Side-chain swaps in a minibinder against a DUF4276 family protein

The target is a DUF4276 family protein from Bacteroidota.

Target sequence: MITLHVFTEEPSAKNVFEAILPRILPDNVQFRIYPHQGKQDLEKALSKTIPQISKLPGAKILITRDQDDSDCLDLKKKIDNILKGNCECEYFIRIVCRELESWFLGDLNAVSMAYPRLKPEHYQTKANFKNVDKITSPNQLLLKIIPEYKNRNTLPKLEASERIAPYLDLEINNSTSFIHTLEAIKKLTQINQ

Starting binder: MRKFTRRERQAYYTFRRYYDRYYKRDPEEFDKYFGKIKNEKDFLKFYKKQGFRNFYSLLRRFR

Predicted structure:
Amino acid sequence: MITLHVFTEEPSAKNVFEAILPRILPDNVQFRIYPHQGKQDLEKALSKTIPQISKLPGAKILITRDQDDSDCLDLKKKIDNILKGNCECEYFIRIVCRELESWFLGDLNAVSMAYPRLKPEHYQTKANFKNVDKITSPNQLLLKIIPEYKNRNTLPKLEASERIAPYLDLEINNSTSFIHTLEAIKKLTQINQ
Amino acid sequence: MRKFTRRERQAYYTFRRYYDRYYKRDPEEFDKYFGKIKNEKDFLKFYKKQGFRNFYSLLRRFR
């Protein structure tokens, strides 16, 4: 039996994985999600917990971390250095570009199911929505385009992730980092792996 | 006026996107997997019969 252990930077990412994993994992794969309180908390938890978790029978590990303003390769190397020599099971590191909310911008039809006043056709043909991983502040753009939030200064990240994630399409999304994260999950959890 | 539960609404939305993507490829095979689902009532009957796990298993196997 495989158990997929997913380490996330923030609780809003947990909402996404809670919603998508039951839809893509086979019945014989269990999962556990470990949310954290930011980058430093995640990194401390990795060094502390990975040695024990990686020894559990059937363990597979996925580490997710927002890119923000950092270089993707540098972030991967930093996290890999924490795991190298300490992780005894198969693992993947996935950088979320630039933030989790890019995954939602990559599927505006899903967003419109959670927020019916949003009309995806007003945005889907615009150039920046065809490559959402390059959007600098996806959370601010998401806040701006959701009419139900028009008078807010900050995105309610937990609410948004909880409402949108169950509608995310698992095959088509304009966020390459989302698609790559799904591919990593499939590689880790396929029976013949 | 029966409302879907949250889970039922999410499943129906997923089914509709799957239908739009795959039905024309092989309508006969699609109907073999899911039955002839013409409306929300047909879908709800099908979904309640399958349950959450079996429904998503069918989606994964069909493609």

All structures and binding effects here come from computation, not measurement.

The first candidate, Y13I with R17K, leaves a far weaker predicted binder, with no reliable pose. In the starting design, which remains the running best, Y13 lies against target M113 and Y167 and hydrogen-bonds to the N109 backbone, while R17 forms salt bridges with target D107 and D169. Lysine keeps the charge but lacks arginine's reach and forked tip, which may matter, although either swap could be responsible.

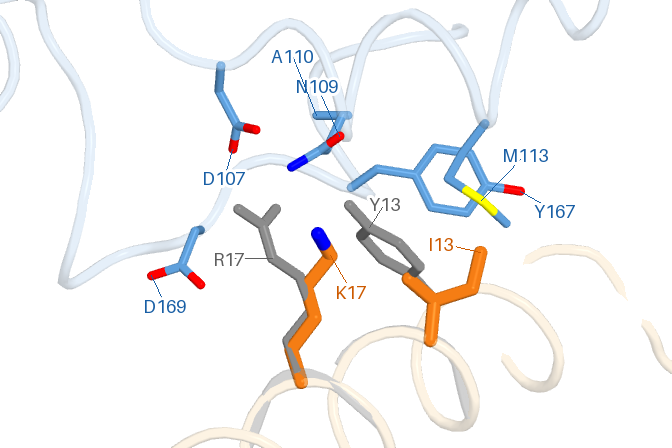
Y13I and R17K overlaid on the earlier pose near target D107, N109, M113, Y167 and D169, with old side chains gray, new ones orange and target residues blue. Each close-up shows one of several predicted models, with close polar atoms joined by dashes; the text follows the consensus of the predictions, so the two can differ.

R6L with T14Q is predicted to improve on the running best and is carried forward. In binder helix 1, T14 only grazes target R23, whereas the longer glutamine hydrogen-bonds to the target backbone at P166, Y167 and L168. This plausibly explains the gain, since position 6 merely trades a marginal contact with target E162 for one with Y167.

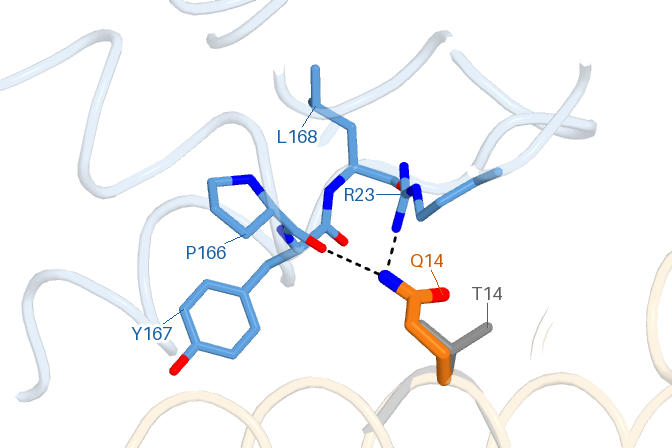
T14Q with target R23, P166, Y167 and L168.

With N54G and R63Y, the modelled interface is likely better than that of the running best, and both swaps are kept. The terminal R63 pairs with target E171 but sits near the like-charged K186. Tyrosine gives up the salt bridge, still rests against E171 and may relieve that repulsion. Binder Y18 also comes to lie against E171, while position 54 makes no stable contact in either form.

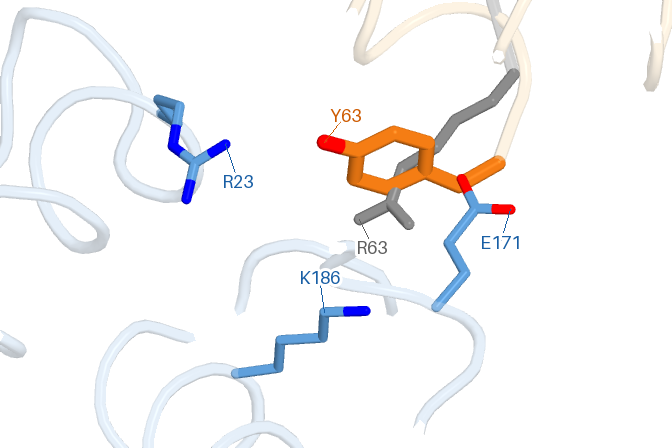
R63Y with target R23, E171 and K186.

In the Q10G, Y13V and F62V variant, the predicted interaction is strengthened, making it the running best. Glycine gives up most of Q10's packing on target P166 and Y167, valine preserves tyrosine's contacts with M113 and Y167, and position 62 stays off the interface. Binder L6 now settles against target E162, P166 and Y167, so smaller side chains may let helix 1 seat differently. That apparently outweighs the loss of Q14's bond to Y167, R17's salt bridge to D107 and Y18's contact with E171.

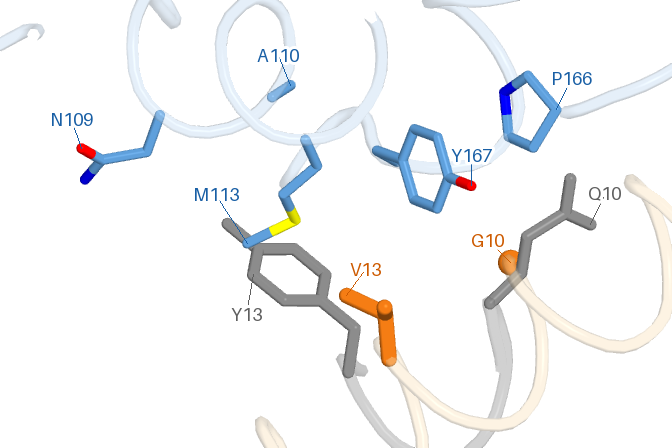
Y13V and Q10G with target M113, P166 and Y167.

R9E with R17I leaves a much weaker predicted binder that has no dependable pose. In the running best, R9 lies against target Y167, and R17 pairs with D169 and hydrogen-bonds to the backbone of Y167 and L168. Isoleucine can make none of these polar bonds, and the charge reversal at position 9 may add to the damage.

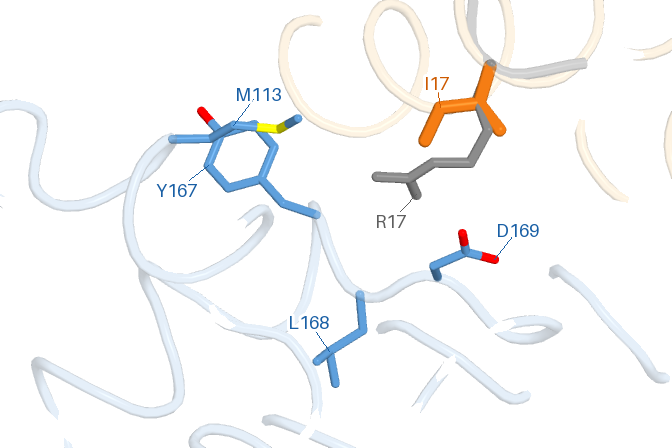
R17I overlaid on the earlier pose near target Y167, L168 and D169.

R9I with Y63L is computed to be far worse than the running best. Isoleucine still packs against target Y167, and leucine, like tyrosine, only brushes E171. The contacts do not explain a drop this large.

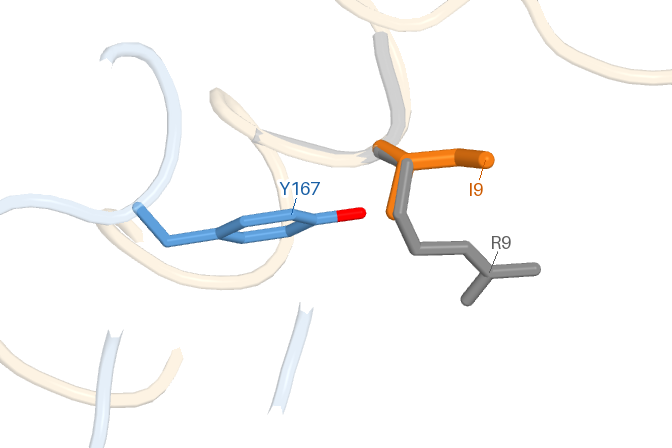
R9I with target Y167.

For L6A with R17L, the modelled interface is likely far poorer than that of the running best, and its pose is uncertain. Alanine is probably too short to cover target E162, P166 and Y167 as L6 does, and leucine cannot replace R17's salt bridge or hydrogen bonds. Lysine, isoleucine and leucine at position 17 have each accompanied a steep decline, suggesting a need for arginine, though none was tried alone.

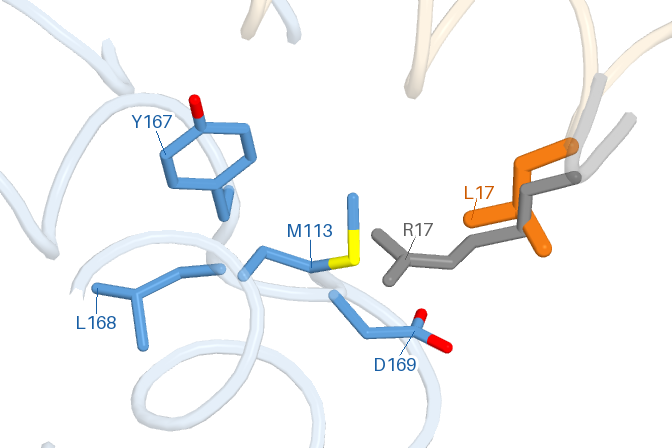
R17L with target Y167, L168 and D169.

In the L6R and R9K variant, the predicted interaction is greatly weakened. R6 gains a salt bridge to target E162 but loses leucine's contact with Y167 and brings its charge close to target R163. K9 stays against Y167, while binder R60 loses its packing on target R23. Position 6 seems the likelier cause, as a charged group replaces a snug nonpolar one.

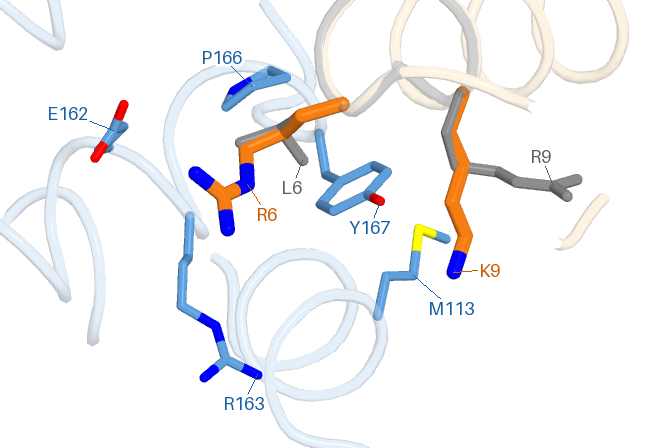
L6R and R9K with target E162, R163, P166 and Y167.

G10L with R60A yields a far weaker predicted binder with no trustworthy pose. R60, in helix 4, hydrogen-bonds to the target backbone at P22, R23 and L25, lies against R23 and I24, and pairs with D27. Alanine cannot sustain that network. Leucine at position 10 may also crowd target P166 and Y167, and the two effects cannot be separated.

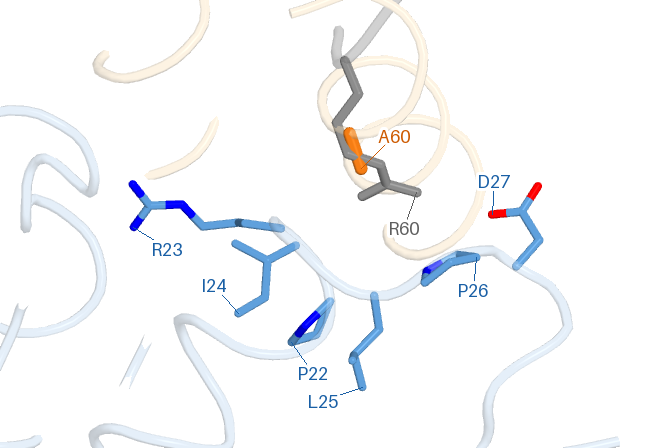
R60A overlaid on the earlier pose near target P22, R23, I24, L25 and D27.

R21W with Y63Q is predicted to fall far below the running best, and its placement is unreliable. R21, in helix 1, bridges target D169 and E171, an acidic pair poorly suited to a bulky, neutral tryptophan. Y63 only skims target E171 and K186, so R21 looks the greater loss, although the other replacement of Y63 also accompanied a large drop.

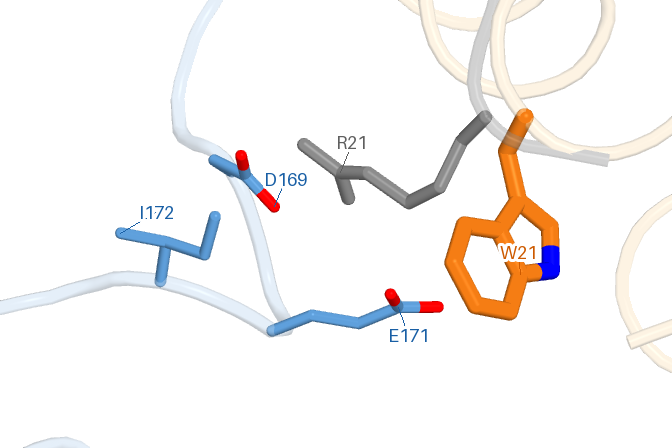
R21W overlaid on the earlier pose near target D169, E171 and I172.

With D20K and F52R, the computed interface is likely better than that of the running best, and both swaps are adopted. In helix 4, arginine retains phenylalanine's packing on target P22 and adds a hydrogen bond to the E18 backbone. Its long stem and polar tip appear to serve both purposes. Position 20 has no lasting contact, but its charge reversal could contribute.

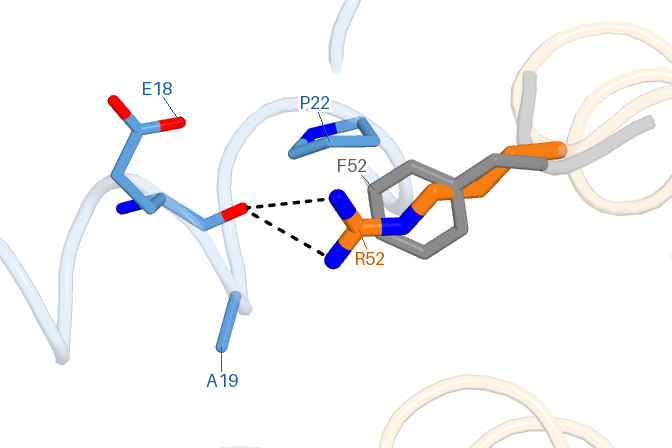
F52R with target E18, A19 and P22.

In the K45E and S57R variant, the predicted interaction is roughly preserved, and the running best stands. S57 in helix 4 hardly reaches target D27, whereas arginine rests against it and forms a salt bridge. Binder R60, however, loses its bond to the target P22 backbone, perhaps cancelling the gain. Position 45, in helix 3, stays clear of the target.

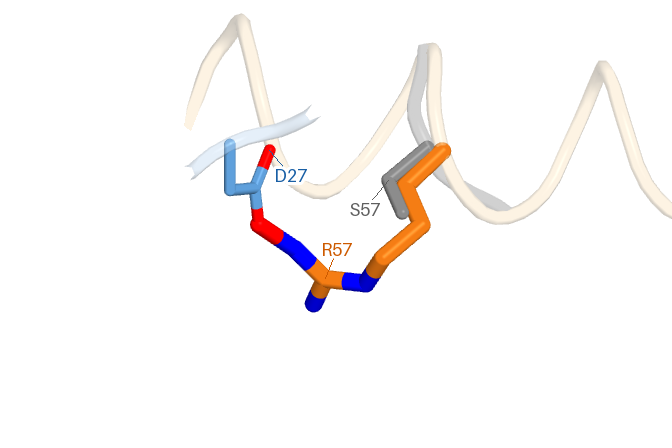
S57R with target D27.

R16L with S57R leaves a binder predicted to be about equally good, and neither swap is kept. Position 16 makes no stable contact. R57 again pairs with target D27 while R60 loses its bond to P22, suggesting that S57R exchanges one interaction for another.

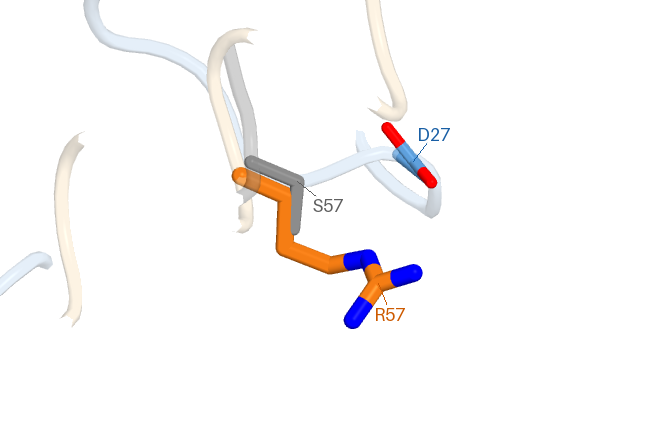
S57R beside target D27.

R9K with K45E and R61K is computed to be about equivalent to the running best, which is retained. Lysine lies against target Y167 as arginine does, and positions 45 and 61 do not engage the target. This tolerance of K9 further implicates L6R in the earlier decline of that pair.

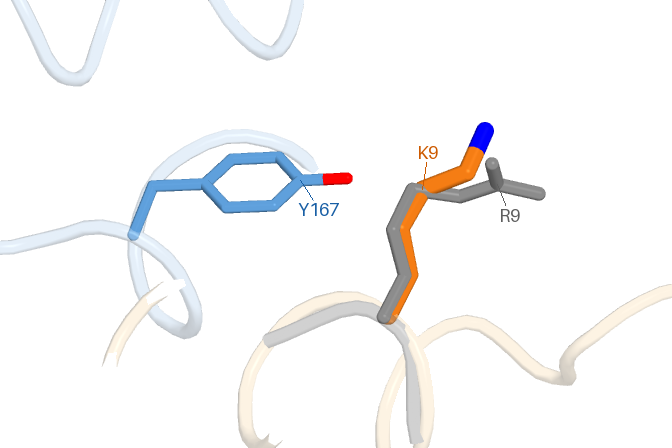
R9K with target Y167.

For Q14V with Y56W, the modelled interface is likely far worse than that of the running best. Valine still touches target R23 but forfeits Q14's hydrogen bonds to R23 and the backbone of P166 and L168, and binder R17 loses its bond to L168. Tryptophan keeps Y56's packing on target P22 and R23. New hydrogen bonds from binder R9 to Y167 and R53 to the L25 backbone seem not to compensate, pointing to Q14 as the main loss.

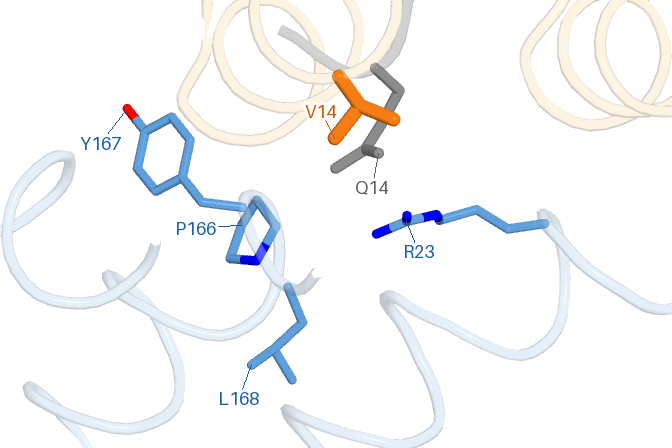
Q14V with target R23, P166, Y167 and L168.

The best design overall carries R6L, Q10G, Y13V, T14Q, D20K, F52R, N54G, F62V and R63Y. It has a confidently modelled interface and is predicted to bind far better than the start.

Final binder: MRKFTLRERGAYVQFRRYYKRYYKRDPEEFDKYFGKIKNEKDFLKFYKKQGRRGFYSLLRRVY

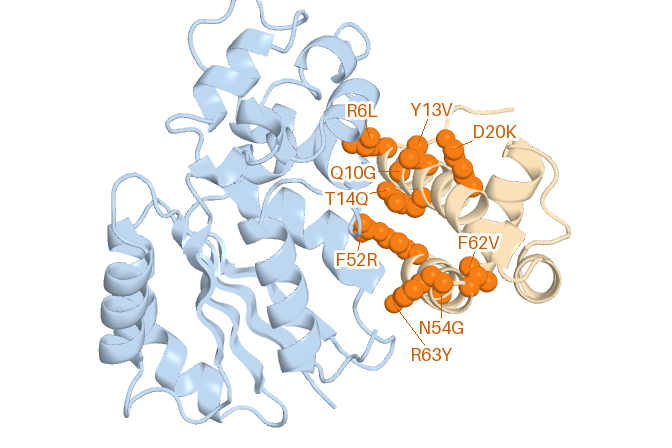
The final complex, with the target pale blue, the binder pale orange and side chains that differ from the start as orange spheres.

The predictions favor a binder helix 1 with compact nonpolar residues, L6 and V13, against target P166, Y167 and M113, little bulk at position 10, and arginine or lysine at position 9. Further along, they favor polar side chains: Q14 and R17 bond to the target backbone from P166 to L168, while R17, R21 and Y22 meet the acidic D169 and E171. On helix 4, Y56 covers target P22 and R23, and R52, R53 and R60 combine packing with hydrogen bonds to the backbone between E18 and V29. Because swaps came in groups, individual roles remain inferences. The models argue against nonpolar replacements at positions 9, 14, 17, 21 and 60, lysine at 17, glutamate at 9, and alanine or arginine at 6, and they show no net benefit from an extra salt bridge to target D27.